Designing a minibinder for a phytocyanin domain-containing protein

The target is a phytocyanin domain-containing protein from Pteridaceae.

Target sequence: MGVMCARRMTEFWALSVLLLAMAGWSSAGGYGKMIVVGGKEHWRFGYNYSAWAEASGPFHAGDTLVFIYKPSTFNGITVNHNVYKLHSRKAYEQCSFAQSIILANTTQGDPGFHFTLTERNRPVYFACGIGEGLHCNEGLMKFYVVPR

Starting binder: MKEDLDFDEESFKNPKIRKAFLKAVGFEALKPPLEKIQKEAKKNGVKISDKTLKKILDALADIYADEVDKEYLKQ

All structures and binding changes described here are computational predictions, not experimental observations.

1. Q: What does I17L+F21M+K23Y do to the binder's second helix? A: It is strongly disfavored by the calculation. Binder Phe21 lies against target Phe45, Ser72, Phe74 and Val79, whereas methionine keeps only Phe45. Tyr23 cannot form lysine's salt bridge to target Glu138, and position 17 remains peripheral. Either loss could matter, so the starting design stays.

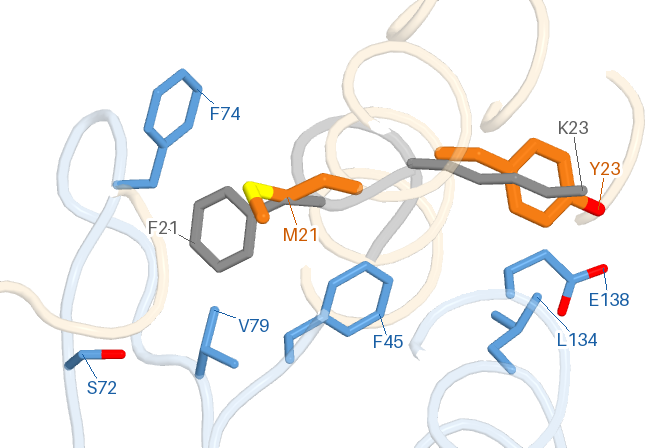
F21M and K23Y near target Phe45, Phe74 and Glu138, with old side chains gray, new ones orange and target residues blue. Only one of the repeated predictions is pictured each time, with dashes for its possible hydrogen bonds; the discussion ignores those that don't recur across predictions.

2. Q: How does D4E+L22F fare? A: It comes out ahead in the prediction. In the binder's N-terminal loop, Glu4 keeps the backbone hydrogen bond to target Thr73 but loses aspartate's salt bridge to Lys70. In helix 2, Phe22 meets target Phe74 as leucine did, perhaps adding favorable aromatic packing. Both mutations are carried forward.

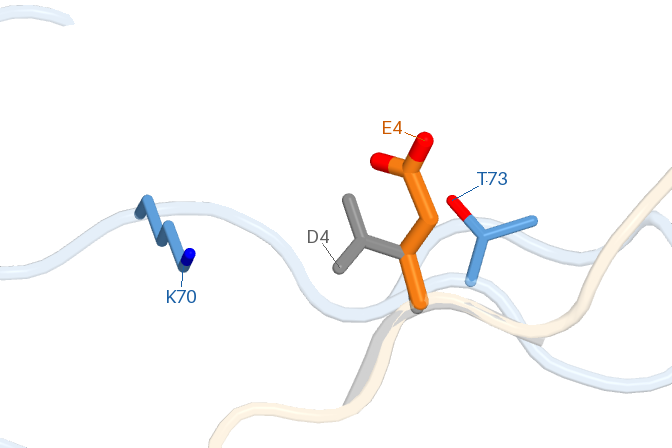
D4E beside target Lys70 and Thr73.

3. Q: What follows from D8S+F27Y+D58F? A: The combination is expected to enhance affinity. Removing the binder's loop Asp8 and helix 3 Asp58 takes negative charges away from target Glu41 and Glu138, respectively, plausibly easing repulsion. In helix 2, Tyr27 gives up contact with target Leu134 but hydrogen-bonds to Glu132. The three contributions cannot be separated, and this mutant becomes the best design so far.

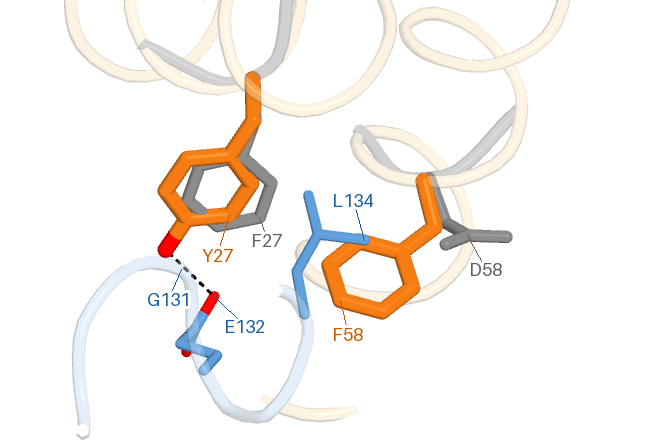
F27Y and D58F with target Gly131, Glu132 and Leu134.

4. Q: What happens with L5A+E28D? A: It falls far behind the best design so far in the prediction. Shortening binder Leu5 removes its contact with target Phe74, and the neighboring Glu4 loses its backbone bond to Thr73. Position 28, in helix 2, only grazes the target with either acid. These changes do not clearly account for so large a drop.

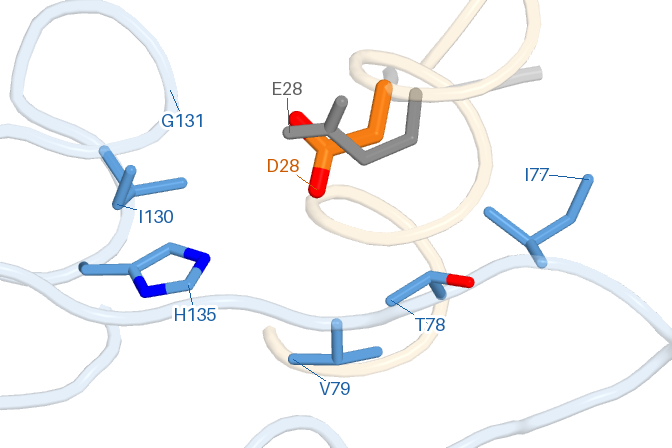
E28D near target Ile77, Thr78 and Ile130.

5. Q: How does helix 2 respond to V25Q+A29G? A: The pair is predicted to be very damaging. Binder Val25 and Ala29 both rest on target Ile77, and Val25 also meets Phe74. Gln25 adds hydrogen bonds to the target backbone but brings a polar group into this hydrophobic patch. Gly29 nearly loses contact and may loosen the helix.

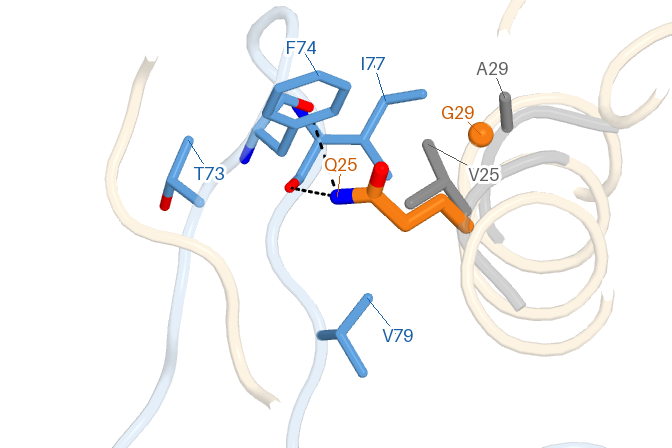
V25Q and A29G by target Phe74, Ile77 and Val79.

6. Q: What is the effect of E4N+E28A+A29P? A: The calculation strongly disfavors it. Binder Asn4 retains the backbone bond to target Thr73, Ala28 remains marginal, and Pro29 still meets Ile77. These contacts explain little, though proline, lacking a backbone NH, may distort helix 2.

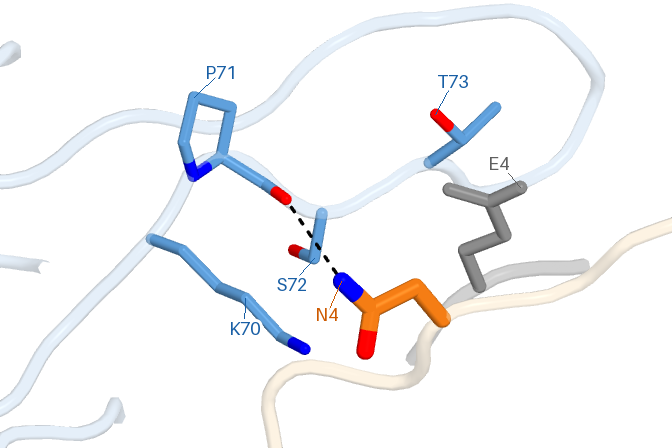
E4N alongside target Lys70, Ser72 and Thr73.

7. Q: What about D6P+F7R in the N-terminal loop? A: It is predicted to be tolerated, with no clear gain, and is not kept. Replacing binder Asp6 removes a salt bridge to target Arg44 and a backbone hydrogen bond to Ser72, while Arg7 abandons phenylalanine's contact with Phe45. These loop contacts appear dispensable.

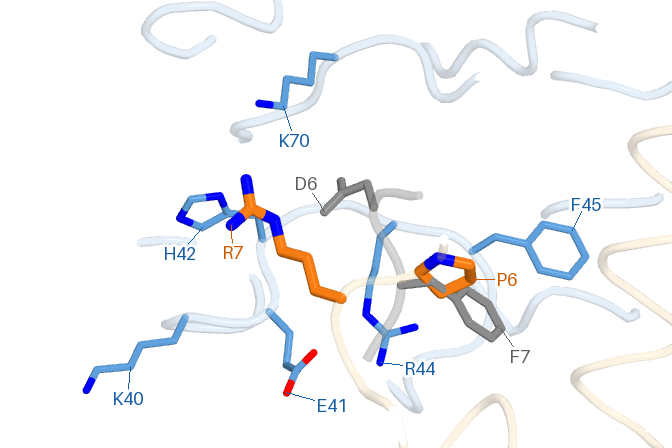
D6P and F7R near target Arg44, Phe45 and Lys70, with the old binder laid onto the new pose.

8. Q: Where does M1L+I17Y+F22W land? A: Far behind in the prediction. Binder position 1 has no stable target contact either way. In helix 2, Tyr17 keeps target Leu140 but loses Gly46, and Trp22 still meets Phe74. Binder Phe21 loses touch with target Val79, suggesting that the bulkier rings disturb the helix's fit.

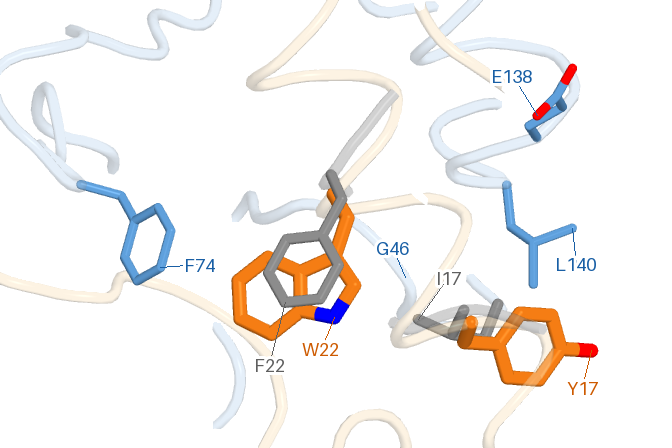
I17Y and F22W with target Gly46, Phe74 and Leu140.

9. Q: What does the model make of E4S+K31Q+Y64R? A: It expects sharply reduced affinity. Binder Ser4 loses the backbone bond to target Thr73. Gln31 in helix 2 and Arg64 in helix 3 lose faint contacts with target Glu132 and Asn75, respectively. Binder Phe21 also slips off target Ser72, but no single cause stands out.

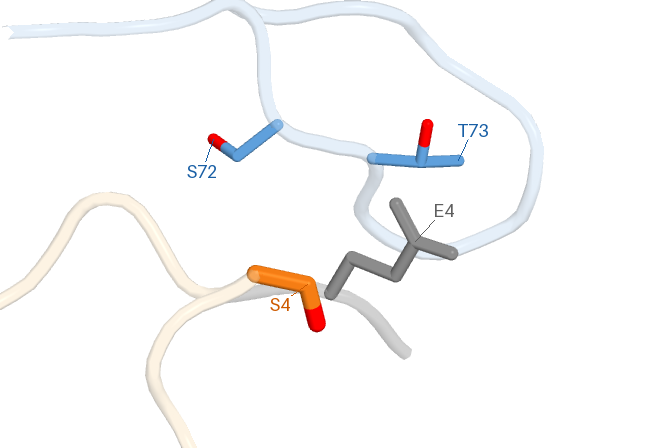
E4S next to target Ser72 and Thr73.

10. Q: How does E3R+I17V+Y27F compare? A: It comes out behind in the prediction. The binder's loop Arg3 meets target Phe74 as glutamate did. In helix 2, the smaller Val17 no longer reaches target Leu140, and Phe27 regains Leu134 but lacks the hydroxyl to bond with Glu132. Either loss may contribute.

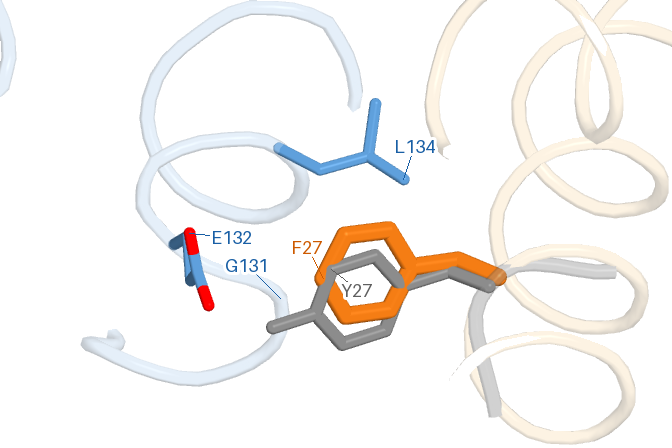
Y27F against target Gly131, Glu132 and Leu134.

11. Q: What comes of V25A+K54E? A: The pair is expected to reduce affinity. Binder Ala25 keeps target Ile77 but falls short of Phe74. In helix 3, Lys54 hydrogen-bonds to the backbone of target Glu132, and glutamate replaces that bond with a nearby like charge. Thinner packing and repulsion are both plausible causes.

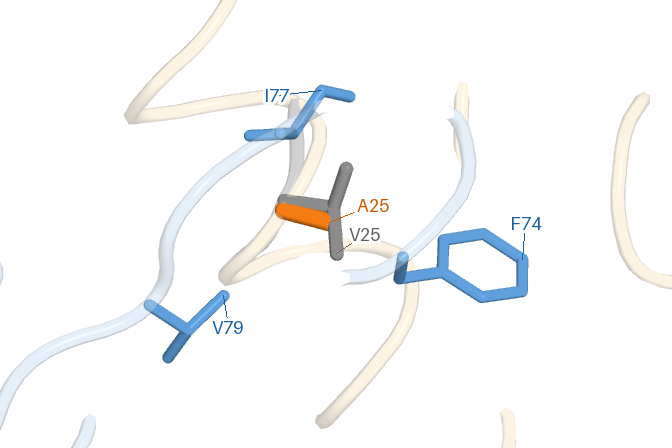
V25A facing target Phe74, Ile77 and Val79.

12. Q: And F21L+K31E in helix 2? A: It is predicted to be severely damaging, and the model cannot place the binder reliably, so the new contacts are unknown. Leucine removes the ring that spans target Phe45, Ser72, Phe74 and Val79, while Glu31 might repel target Glu132.

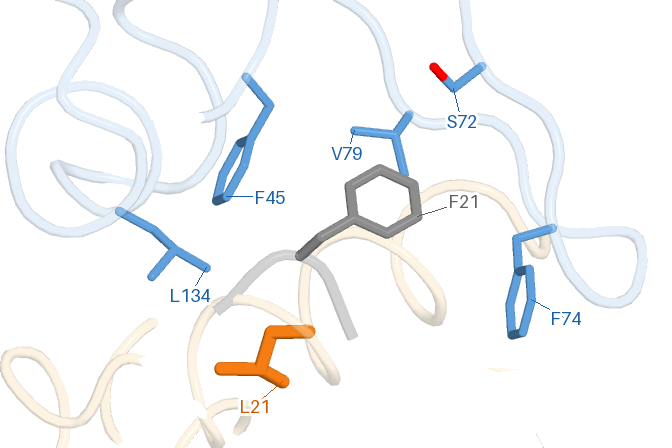
F21L near target Phe45, Phe74 and Val79, with the mutant laid onto the earlier design's pose.

13. Q: What does E4Y+F7V do in the loop? A: It comes out about level in the prediction and is not adopted. Binder Tyr4 preserves the backbone bond to target Thr73 and adds packing against Lys70 and Ser72. Val7 still meets target Phe45, so an aromatic ring seems unnecessary at position 7.

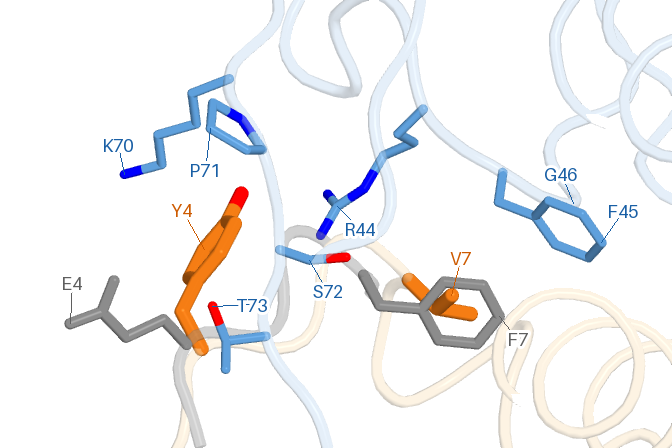
E4Y and F7V with target Phe45, Lys70, Ser72 and Thr73.

14. Q: How is L5F+F21V+Y27H rated? A: It is heavily disfavored by the calculation. Binder Phe5 maintains the loop's contact with target Phe74, and His27 still hydrogen-bonds to Glu132. Val21, however, reaches only Phe45, as methionine did, which makes an underfilled site the likeliest explanation.

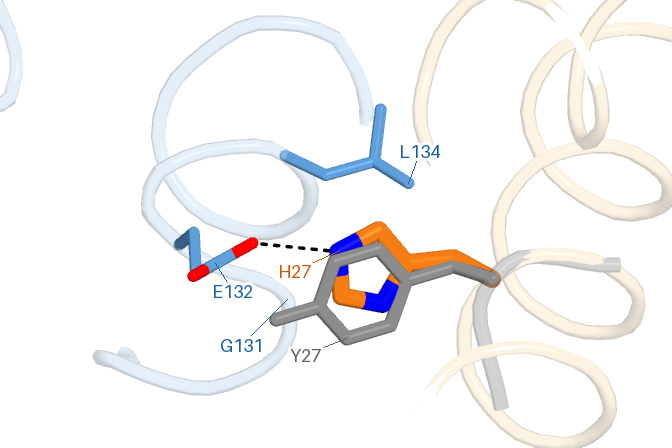
Y27H beside target Gly131, Glu132 and Leu134.

15. Q: What results from F21H+V25L+F58L? A: A large drop in predicted affinity. Binder His21 touches target Phe45 and bonds to its backbone, but loses Ser72, Phe74 and Val79. Leu25 retains valine's partners, and position 58 in helix 3 stays marginal. Histidine's ring may be too small and polar for this site.

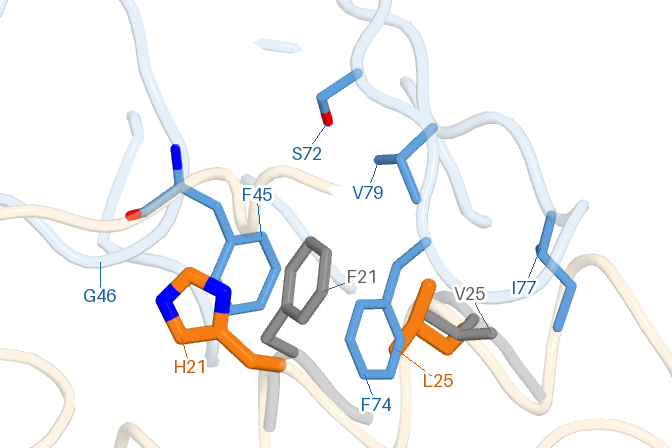
F21H and V25L among target Phe45, Phe74, Ile77 and Val79.

16. Q: How does D6G+F21Y turn out? A: It is predicted to be tolerated, leaving the best design so far in place. Binder Gly6 gives up the loop's salt bridge to target Arg44, again without evident cost. Tyr21 loses target Phe74 but spans Phe45 and Val79 and hydrogen-bonds to Ser72, suggesting that a six-membered aromatic ring is what fits here.

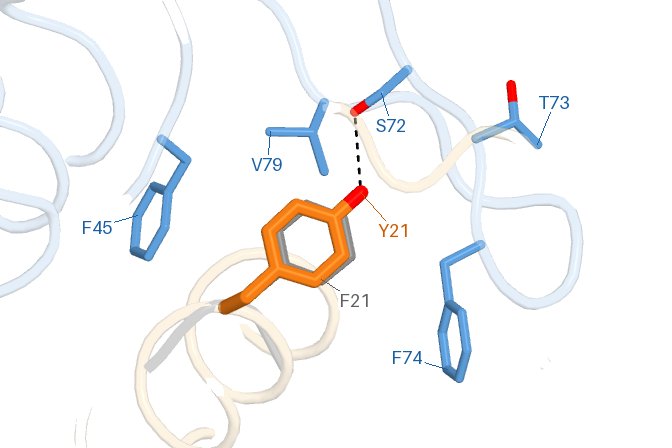
F21Y with target Phe45, Ser72, Phe74 and Val79.

17. Q: What does L5K+F7M change? A: Predicted affinity stays about the same, and the mutant is not retained. In the binder's loop, Lys5 leaves target Phe74, while Met7 keeps Phe45 and adds a backbone hydrogen bond to Arg44. Leu5 therefore seems replaceable, so its lost packing alone is unlikely to explain mutant 4.

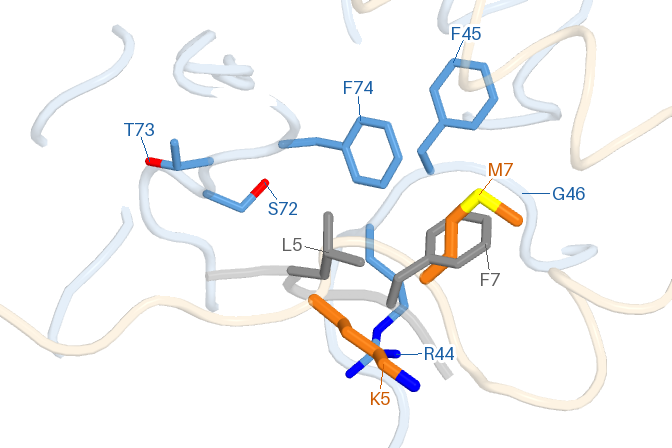
L5K and F7M near target Arg44, Phe45 and Phe74.

The best design overall is mutant 3, which carries D4E+D8S+L22F+F27Y+D58F. It is expected to bind more tightly than the starting design, and its interface is modelled with confidence.

Final binder: MKEELDFSEESFKNPKIRKAFFKAVGYEALKPPLEKIQKEAKKNGVKISDKTLKKILFALADIYADEVDKEYLKQ

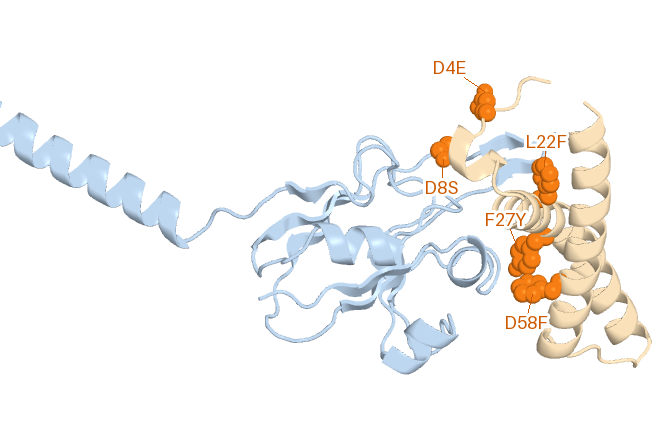
The whole final complex, with the target pale blue, the binder pale orange and side chains that differ from the start as orange spheres.

What does this target want from a binder? Every mutant combines several mutations, so preferences at single positions are inferences. The predictions favor an interface carried by helix 2, with phenylalanine or tyrosine at position 21 bridging target Phe45 and Val79. Around it, the favored binder residues are Ile17 against target Gly46 and Leu140, Phe22 against Phe74, and the compact, nonpolar Val25 and Ala29 against Ile77.

Near the target's acidic Glu132 and Glu138, the predictions favor hydrogen-bond donors and positive charges, supplied by binder Lys23, Tyr27 and Lys54. The N-terminal loop accepts varied side chains at positions 4 to 7, and every tolerated substitution at position 4 keeps the backbone bond to target Thr73.

The predictions argue against smaller or nonaromatic residues at binder position 21, and against acids at 8, 54 and 58, which lie close to target glutamates. More tentatively, they also disfavor extra bulk at 17 and 22, a polar or smaller residue at 25, and glycine or proline at 29.